Computational notebook: a minibinder against pyridoxamine 5'-phosphate oxidase

Target, pyridoxamine 5'-phosphate oxidase (the chain shown may be one domain of it): MSDSPAPERPLEQTVFDEWPDAVRALFDGSSLTSKAGFTASLLSVDTNGHIRTSLLGVGELYAPDSRTLCIALWPLARATRAITQSGRAALSFVCDEAFYQVQLRVKPLASVAGDDSGLVYLIGSIDTAEAQSVRYARLTSGITFELAEEREAVLDRWERQIEHLKQAAAGASRLDV
Starting design, a 66-residue helical minibinder: SLEEEILEFVEEMFEKYEQPIINLYKGMDLDEIKEALAKSNDDYTEEEIEAIAKAIMKLIEKKRAQ

In silico complex, binder last:
């Protein structure tokens, strides 16, 4: 018995509130060298209503569980002020040939004793998220960059940042109990 | 004025994130802070960087005096 499939829709969309496995692996804080070219866009809205986009690498993002994202930012970045004031951010990126848009509710995440990096940590929960693709075209990449002259120094710093994010996330989980 | 707006911004962020800001900039002179700001924030004008750096120095010195 042969099928006559319906006409193929050009847009495929999945709505979710937990990280898919491929995305969780992207933000798991490991294999930073092989992920070094990855970029996500962090979107925030300032007090004037302007949308700002900041580019983040894998050394600045950590998912401690399937619903959470920890973020490291400079304290005097405009995005840090905007997110601190609004409690909201969005993250967009490409993974597995799909375009992701993740809406986050965000609050400060306390750093651990001995962390003197000068970074601000934020913890976000997934409010809602989408993945989008089209069957007739392949989304081959998002924004990427290449670490050059200071590659090893950047990767070493990213490893330390991720370790601090992991410790901060673990501390926040204990306080929530 | 620009300087007044910048001071309010830095004061607001200093109140919320005092220790990170101190960790980044303590012990630096004005030129060192300006260079560090330019490397971490590329969407500020030279005038804004100057005002932010001055505000940082003022607030850190005020904290040390306490």
């Amino acid at each position: 018995m042969s099928d006559s499939p319906a006409p193929e829709r050009p847009l495929e969309q999945t709505v979710f509130d937990e990280w898919p496995d491929a995305v969780r692996a992207l933000f798991d804080g490991s294999s930073l060298t092989s992920k070094a070219g990855f970029t996500a866009s962090l979107l925030s809205v300032d007090t004037n209503g302007h949308i700002r986009t900041s580019l983040l690498g894998v050394g600045e993002l950590y998912a401690p569980d399937s619903r959470t994202l920890c973020i490291a930012l400079w304290p005097l970045a405009r995005a840090t002020r905007a997110i601190t004031q609004s409690g909201r951010a969005a993250l967009s990126f490409v993974c597995d040939e799909a375009f992701y848009q993740v809406q986050l509710r965000v609050k400060p995440l306390a750093s651990v004793a001995g962390d003197d990096s000068g970074l601000v940590y934020l913890i976000g929960s997934i409010d809602t998220a989408e993945a989008q693709s089209v069957r007739y075209a392949r989304l081959t990449s998002g924004i990427t960059f290449e670490l050059a002259e200071e590659r090893e120094a950047v990767l070493d710093r990213w490893e330390r940042q991720i370790e601090h994010l992991k410790q901060a996330a673990a501390g926040a989980s204990r306080l929530d109990v | 004025s620009l300087e007044e707006e910048i001071l309010e911004f830095v004061e607001e962020m200093f109140e919320k994130y005092e220790q990170p800001i101190i960790n980044l900039y303590k012990g630096m002179d004005l030129d060192e802070i300006k260079e560090a700001l330019a490397k971490s924030n590329d969407d500020y004008t030279e005038e804004e960087i100057e005002a932010i750096a001055k505000a940082i120095m003022k607030l850190i010195e005020k904290k040390r005096a306490q």

The target is the enzyme that produces pyridoxal 5'-phosphate, the active form of vitamin B6. The binder sits on a target helix carrying Arg78, Thr80, Arg81, Thr84 and Gln85, on the loop before it (Trp74, Pro75, Leu76, Ala77), and on a second loop running from Asp115 to Leu119. Target strand residues Arg52, Pro108, Val120 and Leu122 lie at the edges. The site is therefore a greasy patch centered on Leu76 beside a cluster of positive charge. On the binder, Phe9, Met13 and Tyr17 face the target helix, Pro20 to Leu24 cover the two loops, and Asp43 and Glu48 pair with arginines. The structures here are computed, and every effect on binding is likewise a structure prediction model's judgment of the interface, not a measurement. Each design is compared with the parent, the best design so far.

1. The first mutation is L24M, in the binder's second helix. In the parent, Leu24 lies against target Trp74, Pro75 and Gly118. The predicted binding call for L24M against the target is no change. Met24 keeps all three contacts and adds target Leu119, while the binder's Pro20 loses Pro75 and Val120. One flexible, greasy side chain replaces another of similar size, which probably explains the small effect. The parent stays as it was.

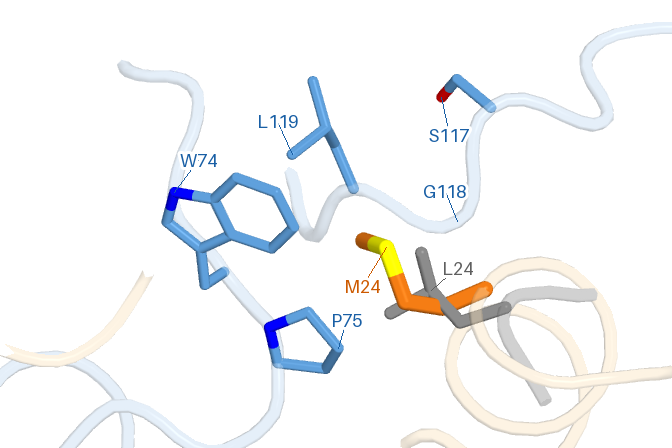
Close-up of L24M with target residues Trp74, Pro75, Ser117, Gly118 and Leu119; the old side chain is gray, the new one orange and the target's residues blue. Only one of the repeated predictions is pictured each time, with dashes for its possible hydrogen bonds; the description keeps to bonds found in a majority of the models.

2. The next design carries I52W, in the fourth helix. Ile52 sits at the margin of the interface, only just within reach of target Leu76. For the I52W variant, predicted affinity for the target relative to the parent falls. Trp52 now rests on Leu76, and the binder's Phe9 gains contact with target Arg78. Elsewhere, Ser40 loses Trp74 and the backbone of Asp43 loses its hydrogen bond to Arg78. The likely reason is size: the large ring wins a local contact but seems to disturb neighbors. The parent is kept.

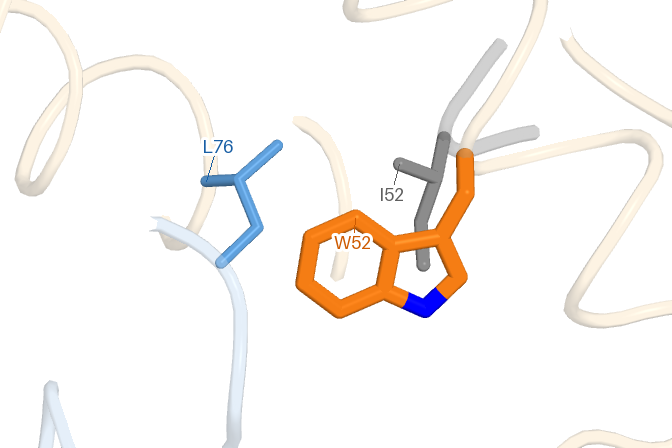
Close-up of I52W with target residue Leu76.

3. Y17L changes the loop after the first helix. Tyr17 touches target Thr80, Thr84 and Val120, and also hydrogen-bonds to Thr84. The complex between the target and the Y17L variant is predicted to bind much less tightly than the parent. Leu17 keeps Val120 and picks up Pro75, but both threonines are lost, along with the hydrogen bond. The binder's Lys16 also leaves Thr84, and Pro20 leaves Val120, while the Asp43 side chain gains a hydrogen bond to the backbone of Arg78. Leucine has no polar group to offer a threonine, which probably accounts for part of the drop. The parent is unchanged.

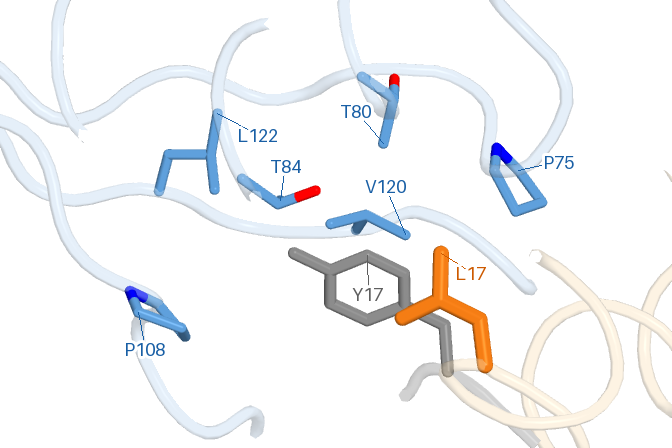
Close-up of Y17L with target residues Pro75, Thr80, Thr84, Pro108, Val120 and Leu122.

4. F9Q places a polar side chain in the first helix, where Phe9 lies against target Leu76 and Arg81. Here's the takeaway for F9Q: predicted binding holds steady. Gln9 keeps Arg81 and gives up Leu76. Its neutral, polar end is probably acceptable beside an arginine, and other binder residues, Met13, Ile21 and Ile56, still cover Leu76. The parent keeps Phe9.

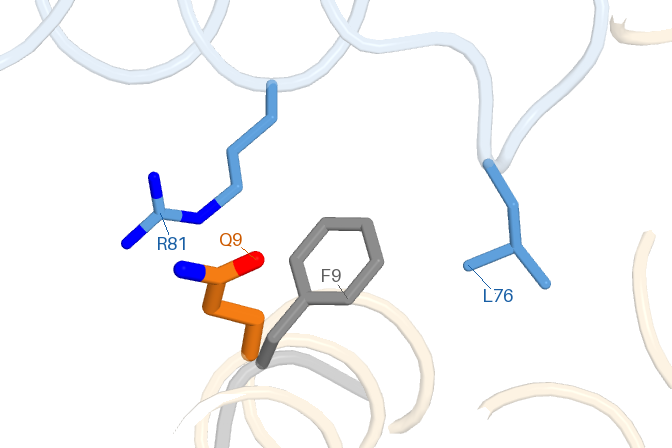
Close-up of F9Q with target residues Leu76 and Arg81.

5. Y25D falls in the second helix. Tyr25 has only marginal contact with target Leu76. The predicted entry reads: log: mut=Y25D vs ref=the parent -> much worse. The model does not settle on a reliable placement for this variant, so no new contacts can be read from it. The contacts do not explain so large a drop, since Tyr25 touches so little of the target. A role for the ring inside the binder, which a charged residue could not fill, is possible but not shown. The parent stands.

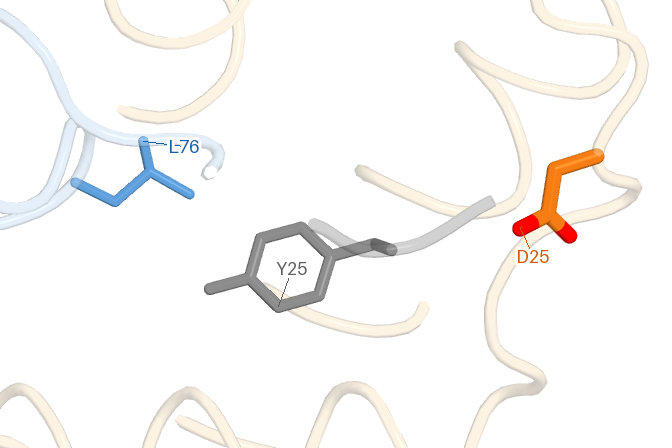
Close-up of Y25D, with the variant laid onto the earlier design's pose, and target residue Leu76.

6. Two mutations arrive together, E12R+Y17W. Glu12, in the first helix, forms a salt bridge with target Arg81, lies against it, and hydrogen-bonds to Gln85. Tyr17 has the threonine and Val120 contacts described above. E12R+Y17W is predicted to be unfavorable for binding. Arg12 has no lasting contact with the target. Trp17 retains the hydrogen bond to Thr84 but shifts its packing to Pro108, Val120 and Leu122. Reversing the charge near Arg81 is a plausible cost, but this design cannot separate it from the change at position 17. The parent is kept.

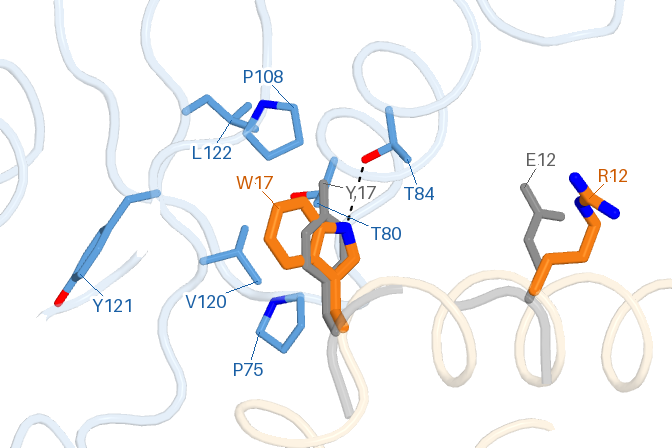
Close-up of Y17W and E12R with target residues Pro75, Thr80, Thr84, Pro108, Val120, Tyr121 and Leu122.

7. S40Q alters the third helix, where the small Ser40 touches target Trp74. The predicted binding call for S40Q against the target is a gain. Gln40 still lies against Trp74, and its backbone now hydrogen-bonds to that residue. The longer side chain probably covers the tryptophan better than serine can. S40Q is carried forward, so the parent now has Gln40.

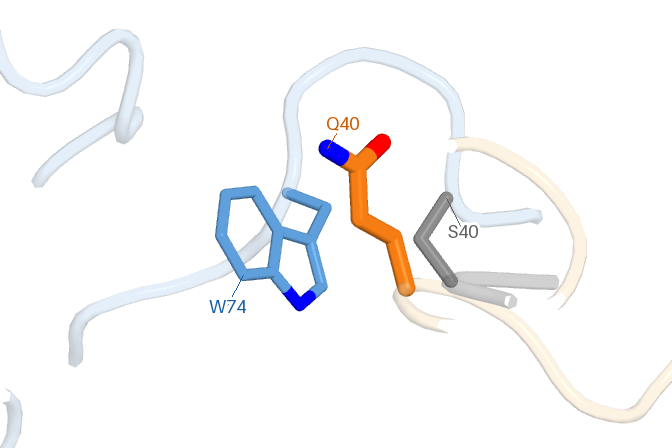
Close-up of S40Q with target residue Trp74.

8. Y44R is made on that new parent, in the loop before the fourth helix. Tyr44 lies against target Arg78 and its side chain hydrogen-bonds to the backbone of Leu76. For the Y44R variant, predicted affinity for the target relative to the parent stays level. Arg44 keeps both interactions but brings a second positive charge close to Arg78. Meanwhile the binder's Asp42 gains contact with Ala77 and hydrogen bonds with Arg78, through both its backbone and its side chain. The new Asp42 contacts may offset the like charges. Tyr44 stays in the parent.

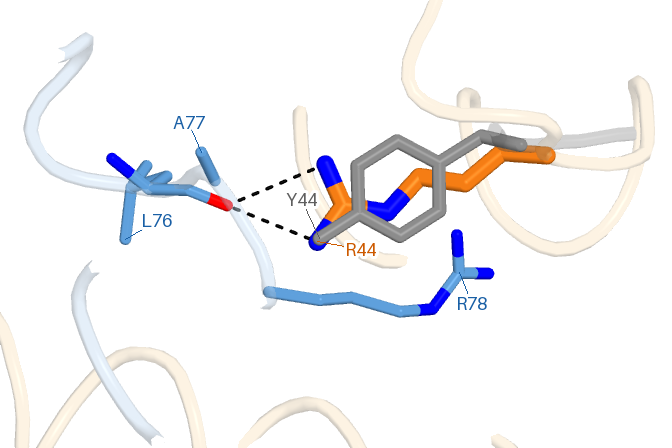
Close-up of Y44R with target residues Leu76, Ala77 and Arg78.

9. P20N lies at the start of the second helix, where Pro20 rests on target Pro75, Gly118 and Val120. The complex between the target and the P20N variant is predicted to bind as tightly as the parent. Asn20 keeps Pro75 and Gly118, loses Val120, and gains side-chain hydrogen bonds to the backbone of Gly118 and Leu119. New polar contacts probably make up for the lost greasy one. The parent keeps Pro20.

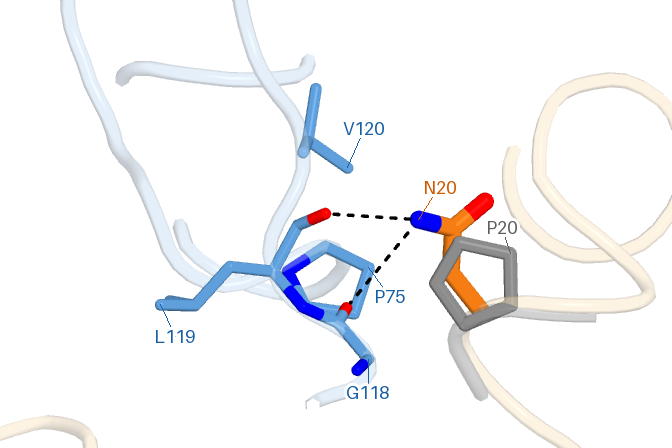
Close-up of P20N with target residues Pro75, Gly118, Leu119 and Val120.

10. L24A+N41L joins a cut in the second helix to a greasy replacement in a loop. Leu24 lies against target Trp74, Pro75 and Gly118; Asn41 merely grazes Trp74, Leu76 and Ala77. Here's the takeaway for L24A+N41L: predicted binding improves. Ala24 keeps only Gly118, whereas Leu41 now sits firmly on Leu76 and Ala77. The binder's Val10 also reaches Leu76, and Pro20 loses Pro75. Leucine suits this nonpolar part of the target better than asparagine, a likely source of the gain, though the two mutations were not tested apart. Both are carried forward, and the parent now has Ala24, Gln40 and Leu41.

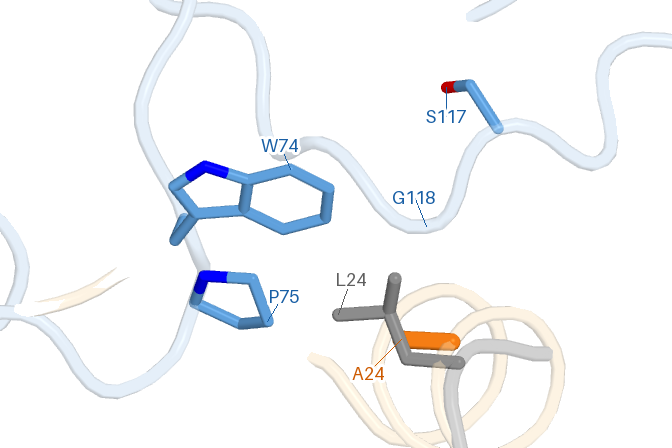
Close-up of L24A with target residues Trp74, Pro75, Ser117 and Gly118.

11. E12D shortens an acid in the first helix. In the parent, Glu12 pairs with target Arg81 and hydrogen-bonds to Gln85. The predicted entry reads: log: mut=E12D vs ref=the parent -> equivalent. Asp12 keeps no lasting contact with the target, and the binder's Tyr17 loses Thr80. Aspartate is one carbon shorter, which probably puts the pairing out of reach. The charge is still negative, and the model assigns no clear cost to the lost contacts. Glu12 remains.

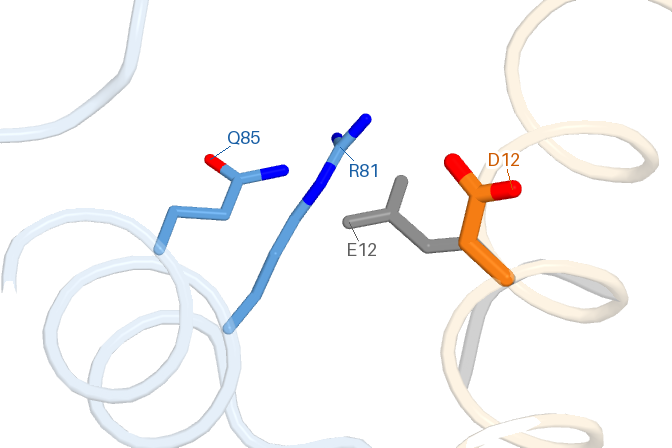
Close-up of E12D with target residues Arg81 and Gln85.

12. D43E makes the opposite change, lengthening an acid in the loop before the fourth helix. Asp43 forms salt bridges with target Arg52 and Arg78, lies against Arg78, and hydrogen-bonds to it through its backbone. D43E is predicted to be neutral for binding. Glu43 loses both salt bridges but keeps the backbone hydrogen bond and the packing, and its side chain gains a hydrogen bond to the backbone of Arg78. The retained contacts and negative charge probably cushion the change. Asp43 stays.

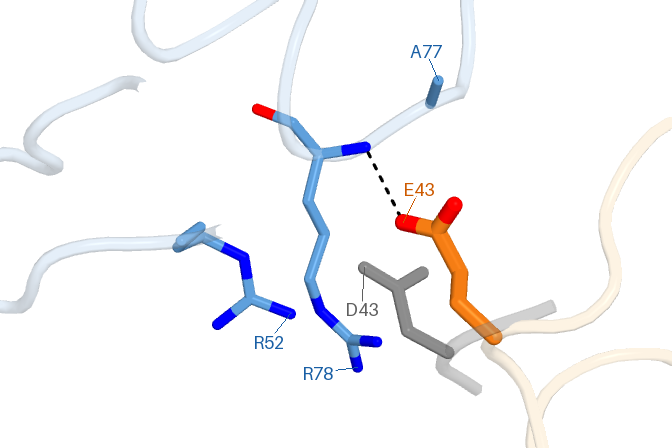
Close-up of D43E with target residues Arg52, Ala77 and Arg78.

13. N23K puts a positive charge in the second helix, where Asn23 touches target Asp116. The predicted binding call for N23K against the target is no change. Lys23 still lies against Asp116 and adds a side-chain hydrogen bond to the backbone of Asp115. Positive charge suits this acidic loop in principle, yet the extra contact brings no predicted gain. The parent keeps Asn23.

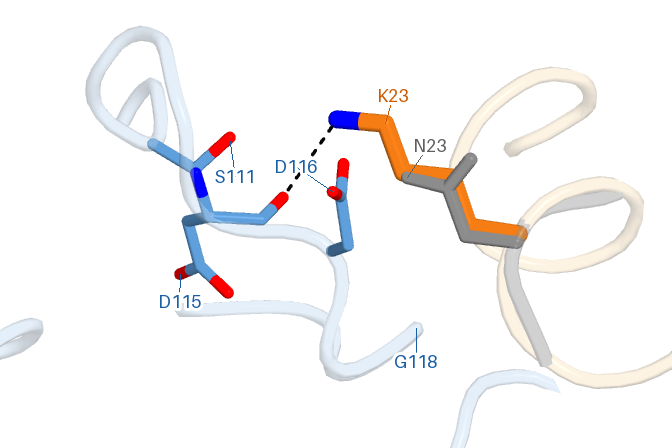
Close-up of N23K with target residues Ser111, Asp115, Asp116 and Gly118.

14. Y44F+I52V pairs two conservative mutations. Tyr44 lies against target Arg78 and hydrogen-bonds to the backbone of Leu76; Ile52 sits at the edge of Leu76. For the Y44F+I52V variant, predicted affinity for the target relative to the parent stays level. Phe44 keeps Arg78 but, lacking the hydroxyl, loses the hydrogen bond. Val52 remains marginal, as Ile52 was. The aromatic ring, still in place, may be enough at position 44. The parent is unchanged.

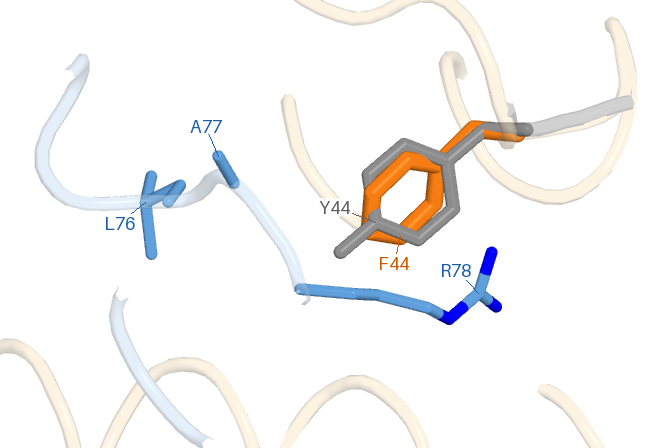
Close-up of Y44F with target residues Leu76, Ala77 and Arg78.

15. F9K+Y25H changes two aromatic residues. Phe9 lies against target Leu76 and Arg81, and Tyr25 is again only marginally in contact with Leu76. The complex between the target and the F9K+Y25H variant is predicted to bind less tightly than the parent. Lys9 keeps Arg81 but loses Leu76, and His25 has no lasting contact. Elsewhere, Val10 loses Leu76, Glu12 loses its hydrogen bond to Gln85, and Tyr17 loses Thr80. A lysine beside Arg81 sets like charges together, a possible cost, but the share due to Y25H is unknown. The parent is kept.

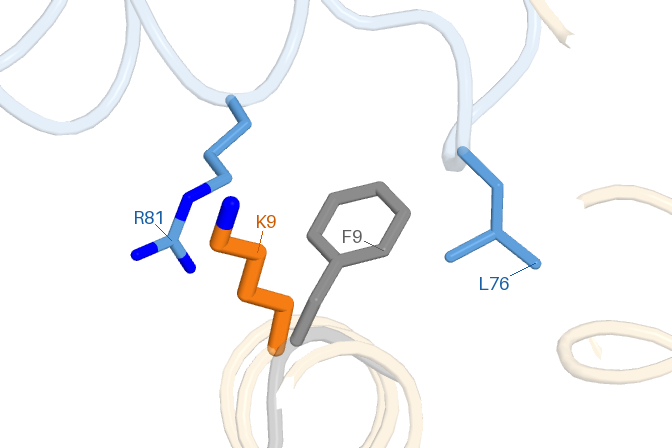
Close-up of F9K with target residues Leu76 and Arg81.

16. K16A+N23K trims the end of the first helix and repeats the lysine at position 23. Lys16 lies against target Thr84, and Asn23 against Asp116. Here's the takeaway for K16A+N23K: predicted binding holds steady. Ala16 is too short to keep a lasting contact, while Lys23 again touches Asp116 and hydrogen-bonds to the backbone of Asp115. As N23K alone was also neutral, the Lys16 contact with Thr84 appears to contribute little. The parent stays.

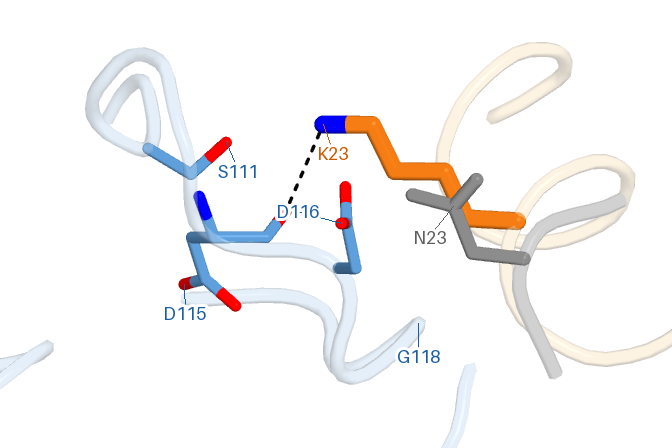
Close-up of N23K, from the design that also carries K16A, with target residues Ser111, Asp115, Asp116 and Gly118.

17. N23R+Q40Y tests arginine at position 23 and an aromatic ring at position 40. Asn23 touches target Asp116, and Gln40 lies against Trp74. The predicted entry reads: log: mut=N23R+Q40Y vs ref=the parent -> worse. Arg23 keeps Asp116 and hydrogen-bonds to the backbone of Asp115, much as lysine did. Tyr40 keeps Trp74 and adds target Arg157, but the binder's Tyr17 loses Thr80 and Ala24 loses Gly118. Tyrosine's bulk may shift the helices slightly, though neither mutation was tried alone. The parent is not replaced.

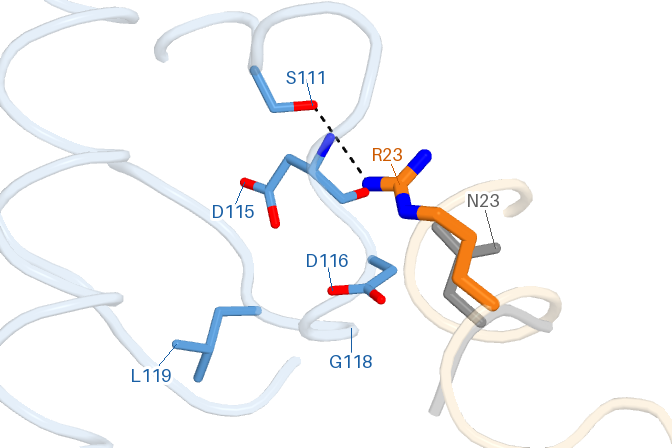
Close-up of N23R with target residues Ser111, Asp115, Asp116, Gly118 and Leu119.

The best design overall is the starting sequence with L24A, S40Q and N41L. It is predicted to bind far better than the start, and its modelled interface is confident.

Final design: SLEEEILEFVEEMFEKYEQPIINAYKGMDLDEIKEALAKQLDDYTEEEIEAIAKAIMKLIEKKRAQ

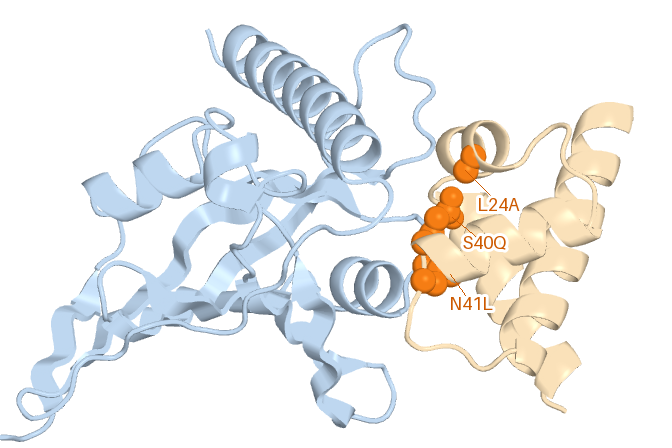
The whole final complex, with the target pale blue, the binder pale orange, and the side chains that differ from the start shown as orange spheres.

What this target wants, as far as the predictions go, is a greasy center with polar and acidic surroundings. Around target Leu76 and Ala77 they favor nonpolar side chains: Leu41 arrived with a gain, though alongside L24A, and Met13, Ile21 and Ile56 also cover Leu76 but were never varied. Phe9 shares that patch, yet glutamine is tolerated there; lysine came with a loss, in company with Y25H.

Position 17 is the most sensitive direct contact tested. The predictions favor tyrosine, which both packs against and hydrogen-bonds to the target helix. Leucine costs a great deal, and tryptophan appeared only in a losing pair. Position 25 is also sensitive despite its slight contact: aspartate is strongly disfavored, and histidine remains doubtful.

Against target Trp74, a medium-length polar side chain at position 40 is favored over serine, while tyrosine came with a loss beside N23R. Position 24 accepts leucine or methionine equally, and alanine is compatible with a better design.

Toward target Arg52, Arg78 and Arg81, acidic residues at positions 12, 43 and 48 make sense by charge. Still, shortening Glu12 or lengthening Asp43 costs nothing clear, so exact salt bridges seem less critical than they look, and Glu48 was not tested. Arginine at position 12 is best avoided, although its one trial also changed Tyr17. Position 44 tolerates tyrosine and arginine, and phenylalanine too when paired with I52V.

Positions 16, 20 and 23 look forgiving: alanine at 16 (tried with N23K), asparagine at 20 and lysine at 23 all leave the prediction level. At position 52, a small nonpolar residue is favored and tryptophan is not. The broader lesson is that an added contact is no guarantee of a gain, because a bulky side chain can win one neighbor and unsettle others.